# Fitting an antibody to a Terriglobus nucleotidyl transferase domain

The starting design is an antibody Fv that sits across a helix and the neighbouring strand and loops of a polymerase nucleotidyl transferase domain-containing protein from Terriglobus. All structures and binding outcomes here are computed, with no experiment behind them.

Target: MNGRHEIDSRREQIEAICREHGVARLLVFGSVLRDDFNPDTSDIDLLVKFMPNVQKPWAGEYTDLQSAMEALFRRRVDVIPEGSIKNPYRLVNIEREQELLYAA

Starting design: VH: QVQLVQSGAEVKKPGSSVKVSCRASGGTFSRYAYSWVRQAPGQGLEWMGGIFLILGTTHYAQKFQGRVTITADASTSTAYMELSSLRSEDTAVYYCARLGVEEYGGKIIYLPAFGYWGQGTLVTVSS VL: AIRMTQSPSSVSASVGDRVTITCRASQSVFRSLAWYQQKPGKAPKLLIYSASRLQSGVPSRFSGSGSGTDFTLTISSLQPEDFATYYCQQDFDLPFTFGPGTKVDIK

Backbone model:
């Protein structure tokens, strides 16, 4: 049993949030794409690239998106800038399992 | 059960080198990542570098670049850290540590934290 | 390298007290933060990874919170075995860096 239901059941809402927040690309990775996803405790991990000129003070565009997605999924959601993870130990996991959710 | 057993304490002169070993048990050695972290007396923890065996890559903190060499021998399930051109400031306990893992569908998922530690090796550098 | 600070540097507390330790990173590390416990003469022990995830076998009185640059470790009811030094560590970027530690002593 995997967490793809969490994504698939919310596709239209994900797209609406992405348009509202000026998202250019959104990817999902991690346990939500695997059968070890725990519906009670697992996070949803997202990589994001915003459209030009969306920046807000104190990285507010990231925190606003994170809050909207946490409200949608009713669980912890990590929103991370696409390309910002440089730790190879984390990158090996991400490169194995990611999926495009939205492109503008 | 994962265990990391390190070589014994050493006393070294300035300018010399030390090579500390870390023998791993309780799993398939070549599937994991091993790091070296040191702690000077009364001080905090300092990451020196690590070897990611499944990728065949090694990473060093820039402070130690050129003085530290991290290697592994799969036939003996042993990781090594060699530190050259020793100074008195290199007096410390040297730990080996392994990333935590979860296994899923035949894949290893690397937890981004050090779940397993050796007992430490005291290296004293004195004139 | 990402600098890590901790506050306080030490705290005196009694068994049963709630203890809160803070950690700050010089730039956002998102949720890529771990907490370790170290007793004298022993190796560090992982308590919390990914800011708030409890390591297997760690008592539930330990909890972690925060994201970005500010993080908290909480011990809800201090036990005799909890007197130790606690370190935060970011794993967002290489080199991995640790905070300077917070010593929790018996009052």
């Amino acid at each position: 049993m995997n967490g793809r239901h969490e994504i698939d059941s919310r596709r239209e809402q994900i797209e609406a949030i992405c348009r509202e927040h000026g998202v250019a690309r959104l990817l999902v990775f991690g346990s939500v794409l695997r059968d070890d996803f725990n519906p009670d405790t697992s996070d949803i991990d997202l990589l994001v690239k915003f459209m030009p000129n969306v920046q807000k003070p104190w990285a507010g565009e990231y925190t606003d998106l994170q809050s909207a997605m946490e409200a949608l999924f009713r669980r912890r959601v990590d929103v991370i800038p696409e390309g910002s993870i440089k730790n190879p130990y984390r990158l090996v996991n991400i490169e194995r399992e990611q999926e495009l959710l939205y492109a503008a | 059960q994962v265990q990391l057993v390190q070589s014994g304490a050493e006393v070294k002169k300035p300018g010399s080198s030390v090579k500390v070993s870390c023998r791993a048990s309780g799993g398939t050695f070549s599937r994991y990542a091993y790091s070296w972290v040191r702690q000077a007396p009364g001080q905090g923890l300092e990451w020196m570098g690590g070897i990611f065996l499944i990728l065949g890559t090694t990473h060093y903190a820039q402070k130690f670049q050129g003085r530290v060499t991290i290697t592994a021998d799969a036939s003996t399930s042993t990781a090594y850290m060699e530190l050259s051109s020793l100074r008195s400031e290199d007096t410390a306990v040297y730990y080996c540590a392994r990333l935590g893992v979860e296994e899923y569908g035949g894949k290893i998922i690397y937890l981004p934290a050090f779940g397993y530690w050796g007992q430490g090796t005291l290296v004293t550098v004195s004139s | 390298a990402i600098r890590m600070t901790q506050s306080p540097s030490s705290v005196s507390a009694s068994v049963g007290d709630r203890v809160t330790i803070t950690c700050r990173a010089s730039q956002s590390v998102f949720r890529s933060l771990a907490w370790y416990q170290q007793k004298p003469g022993k190796a560090p022990k992982l308590l919390i990874y990914s800011a708030s995830r409890l390591q297997s076998g760690v008592p539930s009185r330990f909890s972690g919170s925060g994201s970005g640059t500010d993080f908290t470790l909480t011990i809800s009811s201090l036990q005799p075995e909890d007197f130790a030094t606690y370190y935060c560590q970011q794993d967002f970027d290489l080199p991995f860096t640790f905070g300077p530690g917070t010593k929790v002593d018996i009052k």

Binder residues are marked HC (heavy chain) or LC (light chain), and unmarked residues are the target's. Numbering is sequential along each chain.

The heavy chain covers the helix bearing P88, Y89 and V92. The light chain meets R90, the S84–N87 loop and the strand around D78. Each mutant is built on and compared with the best design so far, the parent sequence.

## The helix and its charged surroundings

LC R31 forms salt bridges with E70 and D78, LC S52 hydrogen-bonds to R76, and LC F96 rests against N87 and Y89. Do LC R31P, LC S52A and LC F96Y make a better binder? No, it is predicted to be far poorer, with no reliable placement. Losing the salt bridges may contribute.

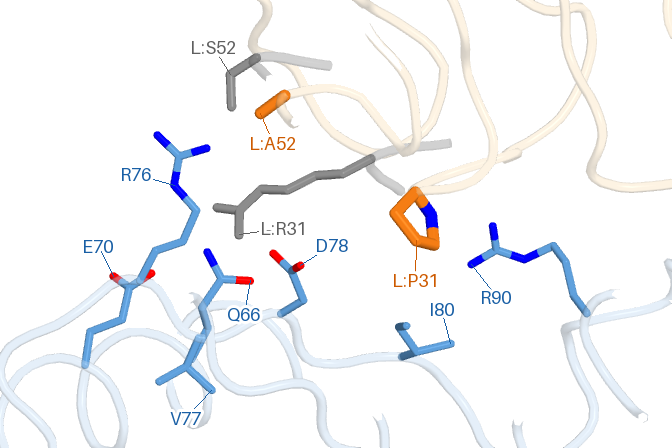
LC R31P and LC S52A near E70, R76 and D78, with old side chains gray, new ones orange and target residues blue. Dashes in these pictures mark polar contacts in a single prediction; the text follows the consensus of the predictions, so the two can differ.

HC A33 touches Y89, HC Y110 contacts V92 and N93, and LC R53 pairs with D43. Are HC A33F, HC Y110S and LC R53Y worth making? Probably not; predicted binding falls steeply. The pose is uncertain, but crowding at Y89 and lost packing at V92 are plausible causes.

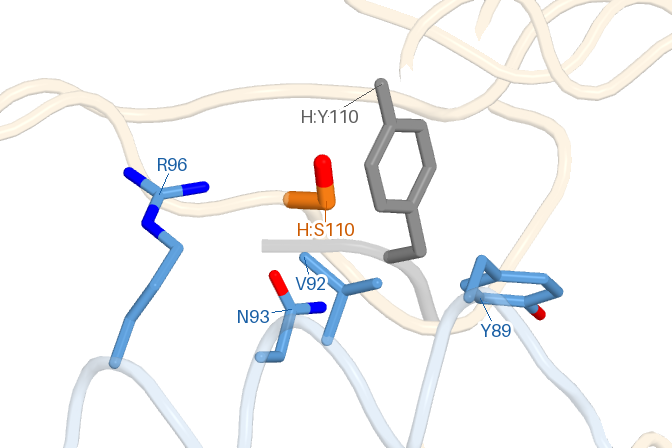
HC Y110S beside Y89, V92, N93 and R96.

HC G105 has no lasting target contact. After HC G105A, how well does the antibody bind? About as well as before, by prediction, so the glycine stays. LC D93 gains a contact with K86, but the alanine itself engages nothing.

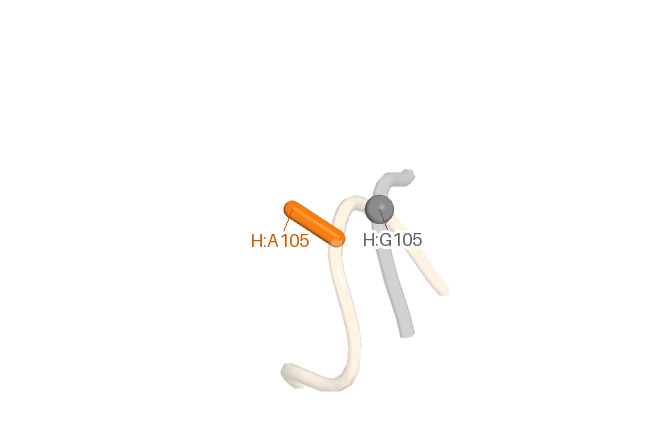
HC G105A, with no target residue near enough to draw.

HC F52 lies against Y89 and V92. Is the HC F52K mutant a better binder? No, it is predicted to be much poorer and finds no settled pose. A charged lysine probably cannot replace the ring on this hydrophobic patch.

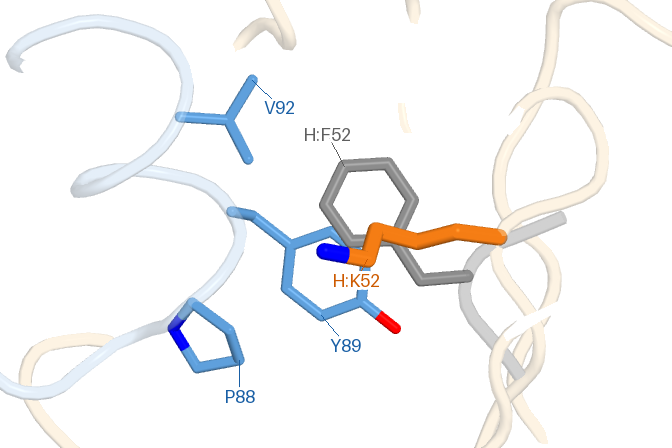
HC F52K beside P88, Y89 and V92.

## R90 and the flanking loops

HC I109 touches R34, LC R53 pairs with D43, and LC D91 contacts N87 and forms a salt bridge with R90. Are HC I109H, LC R53T and LC D91W worthwhile? Probably not; binding is predicted to fall. The new contacts are uncertain, though giving up the charge pairs could explain it.

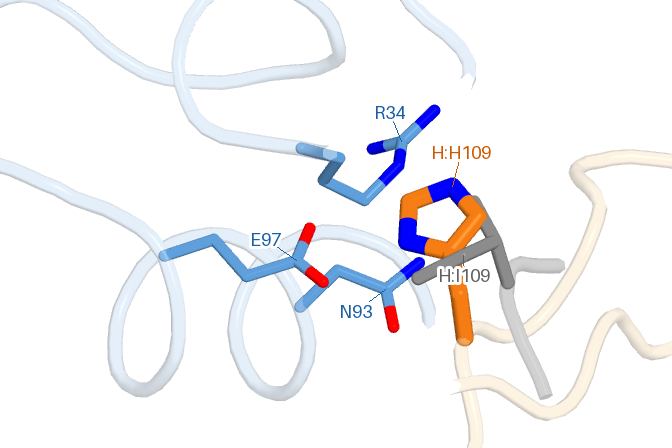
HC I109H near R34, N93 and E97.

HC L55 grazes V92, LC D91 holds R90, and LC F92 covers S84 and I85. How does binding fare after HC L55V, LC D91Y and LC F92I? It is predicted to be far weaker, without a dependable pose. Removing R90's acidic partner is again a suspect.

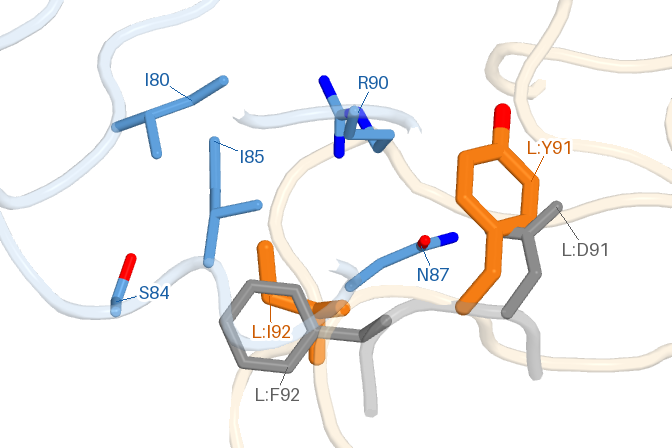
LC F92I and LC D91Y near S84, I85, N87 and R90.

HC L55 brushes V92, HC Y104 lies against R34 and D36, and LC S50 has a backbone hydrogen bond with R76. Do HC L55F, HC Y104Q and LC S50D give a better binder? Yes, it is predicted to be better, and all three enter the parent sequence.

HC F55 sits more fully on V92, HC Q104 hydrogen-bonds to the D35 backbone, and LC D50 forms a salt bridge with R90. LC R53 also pairs with D36, although it comes near the like-charged R34. Fuller packing and added charge pairing probably help, but no substitution can take the credit alone.

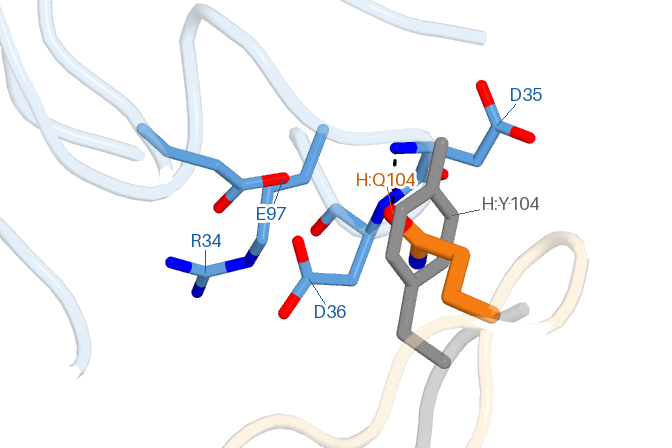
HC Y104Q beside R34, D35 and D36.

HC Y34 has no stable contact, HC Y110 meets V92, N93 and R96, and LC F92 contacts S84, I85 and the N87 backbone. Are HC Y34F, HC Y110I and LC F92S worth it? Probably not; predicted binding drops sharply and the pose is unresolved. As with serine earlier, losing the ring at HC 110 may contribute.

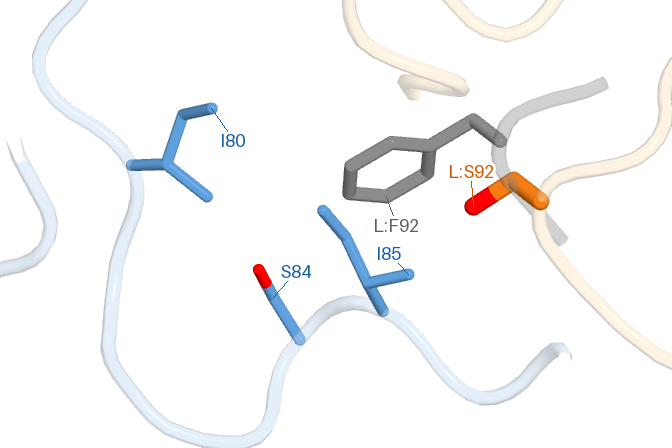
LC F92S near I80, S84 and I85.

HC I109 touches R34, LC F92 covers S84 and I85, and LC D93 leans on K86. After HC I109F, LC F92G and LC D93G, how well does the mutant bind? Less well, by prediction. HC F109 turns to N93 and E97, LC G92 makes backbone hydrogen bonds with K86 and N87, and LC G93 only skims K86. Adjacent glycines may leave the loop too flexible.

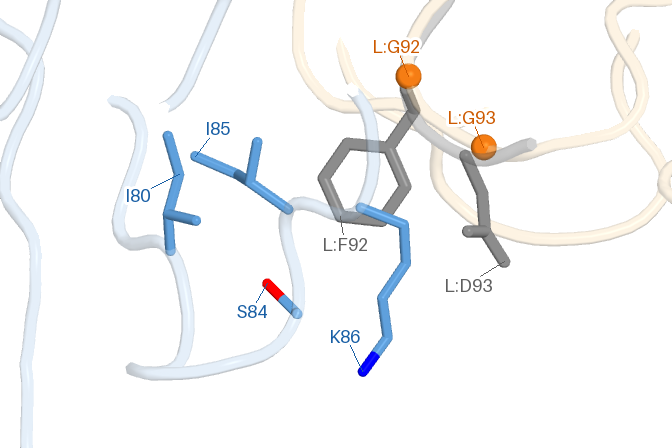
LC F92G and LC D93G near S84, I85 and K86.

HC F52 now rests on P88 and Y89, LC R53 pairs with D36, and LC F96 touches N87. Do HC F52N, LC R53Y and LC F96M improve the binder? No, it is predicted to be far poorer and cannot be placed reliably. This fits the earlier suggestion that polar side chains suit HC 52 badly.

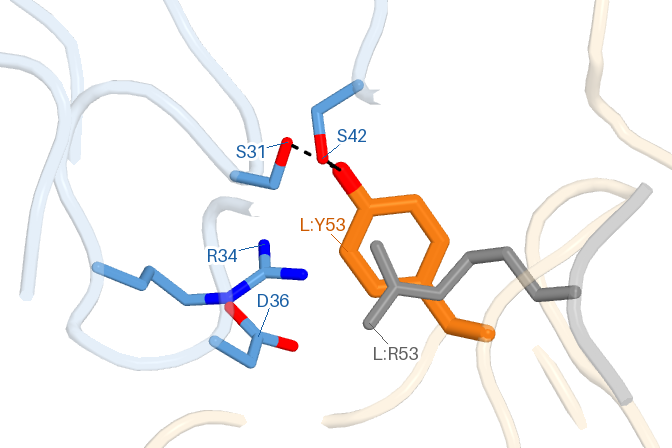
LC R53Y near R34 and D36.

## Packing along the helix and strand

HC L99 touches Y89, HC Q104 bonds to D35, and LC F92 covers S84 and I85. Are HC L99K, HC Q104H and LC F92Y worth making? Probably not; a large loss of binding is predicted. HC K99 still meets Y89, HC H104 contacts R34 and D35, and LC Y92 trades its packing for a hydrogen bond to S84. Burying a charge beside Y89 may be costly.

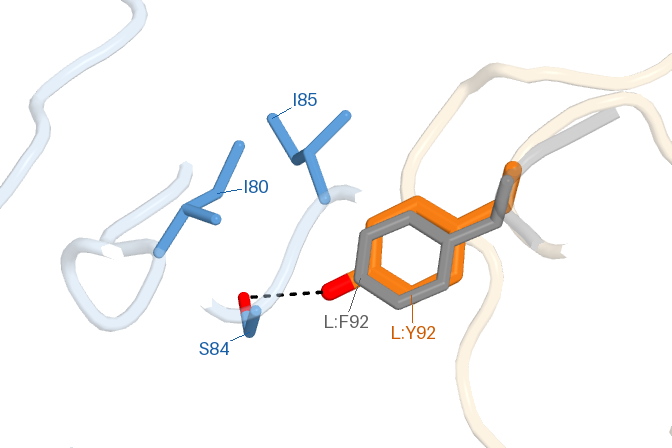
LC F92Y beside I80, S84 and I85.

HC S35 makes no persistent contact, LC F30 lies on I80 and P81, and LC D93 touches K86. How is binding after HC S35Y, LC F30G and LC D93E? It is expected to weaken. LC E93 keeps the K86 contact, but neither HC Y35 nor LC G30 engages the target. Uncovering I80 and P81 is a likely cost.

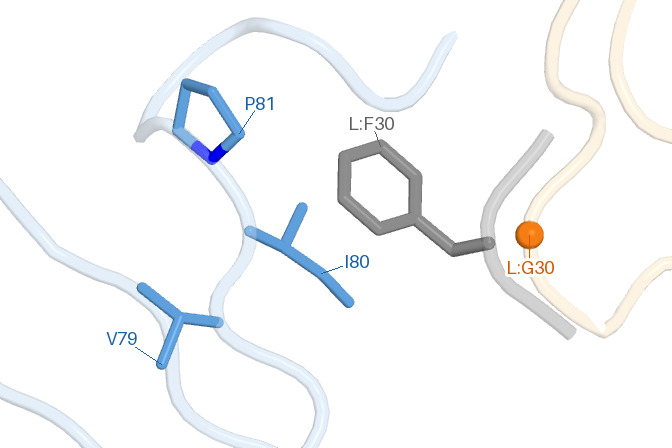
LC F30G beside V79, I80 and P81.

HC F55 sits on V92, HC Y110 meets V92, N93 and R96, and LC F96 touches N87. Is the mutant with HC F55W, HC Y110F and LC F96W better? No, it is predicted to be poorer. HC W55 keeps V92 and LC W96 adds Y89, but HC F110 loses R96 and HC F52 loses P88. The bulkier rings may disturb the fit.

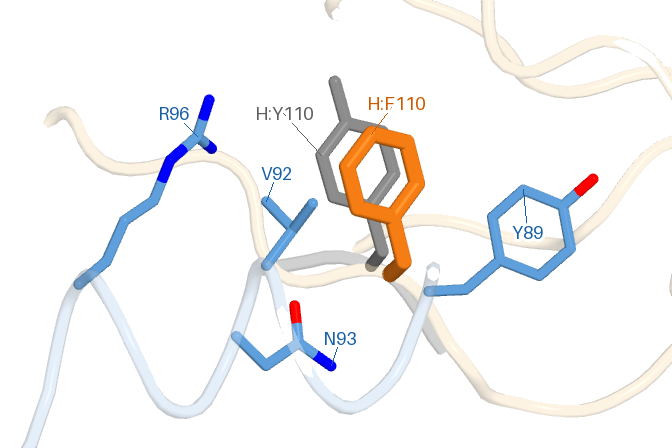
HC Y110F near V92, N93 and R96.

HC V101 has no regular contact, HC I108 grazes R96, and LC F92 contacts S84, I85 and N87. Are HC V101A, HC I108L and LC F92P worth it? Probably, yes. A gain in binding is predicted, and all three join the parent sequence.

HC A101 still engages nothing, HC L108 makes a backbone hydrogen bond with R96, and LC P92 bonds backbone to backbone with K86 and N87. Glycine made those same bonds at LC 92, so proline's rigidity may be the advantage, though the accompanying substitutions differ too.

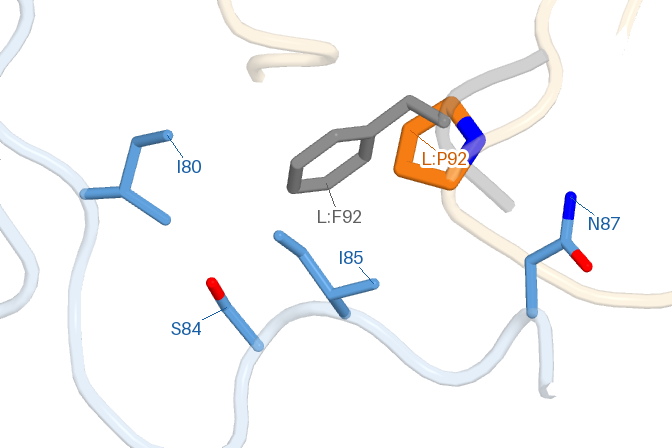
LC F92P near S84, I85 and N87.

LC L94 only brushes K86 and P88. After LC L94D, how well does the antibody bind? Far less well, by prediction. The aspartate makes no lasting contact, even with K86. Such light contacts hardly explain the size of the loss; a charge may be poorly accommodated here.

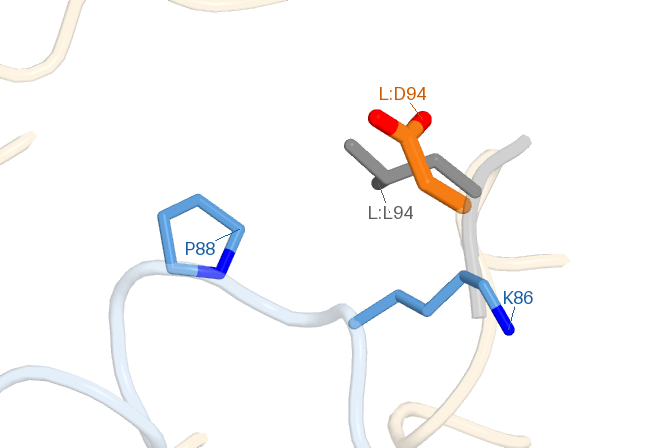
LC L94D near K86 and P88.

HC L99 rests against Y89. Is HC L99I a better binder? Yes, it is predicted to be, and it becomes the parent sequence. Isoleucine also meets Y89, while elsewhere LC R31 leaves the like-charged R76 and HC K107 loses a salt bridge with E97. These contacts do not clearly explain the gain, but the differently branched side chain may fit more snugly.

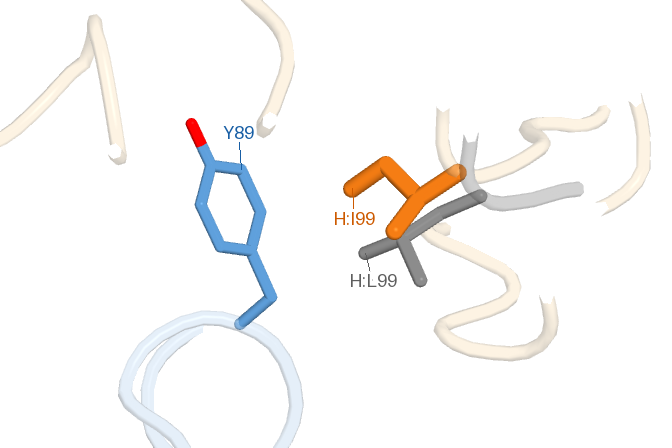
HC L99I beside Y89.

## The whole interface

The best design carries HC L55F, HC L99I, HC V101A, HC Y104Q, HC I108L, LC S50D and LC F92P. It is predicted to bind far better than the starting design, with a confidently modelled interface.

Final design: VH: QVQLVQSGAEVKKPGSSVKVSCRASGGTFSRYAYSWVRQAPGQGLEWMGGIFLIFGTTHYAQKFQGRVTITADASTSTAYMELSSLRSEDTAVYYCARIGAEEQGGKLIYLPAFGYWGQGTLVTVSS VL: AIRMTQSPSSVSASVGDRVTITCRASQSVFRSLAWYQQKPGKAPKLLIYDASRLQSGVPSRFSGSGSGTDFTLTISSLQPEDFATYYCQQDPDLPFTFGPGTKVDIK

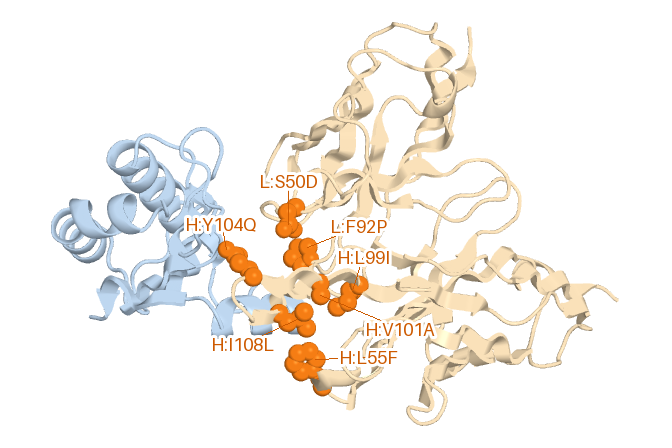
The final complex, with the target pale blue, the binder pale orange and side chains that differ from the start as orange spheres.

The predictions favor a hydrophobic cradle around P88, Y89 and V92, with phenylalanine at HC 52 and HC 55, isoleucine at HC 99 and tyrosine at HC 110. Around it they favor matched charges: LC D50 and LC D91 against R90, LC R31 against D43, D45 and D78, and LC R53 against D36. LC F30 supplies a ring for I80 and P81, while LC P92 pairs with the K86–N87 backbone.

The clearest things to avoid, each shown by a single substitution, are lysine at HC 52 and aspartate at LC 94. More tentatively, the combined mutants argue against placing a charge at HC 99, removing the acid at LC 91, enlarging the cradle's rings to tryptophan, or trimming light-chain contacts to glycine.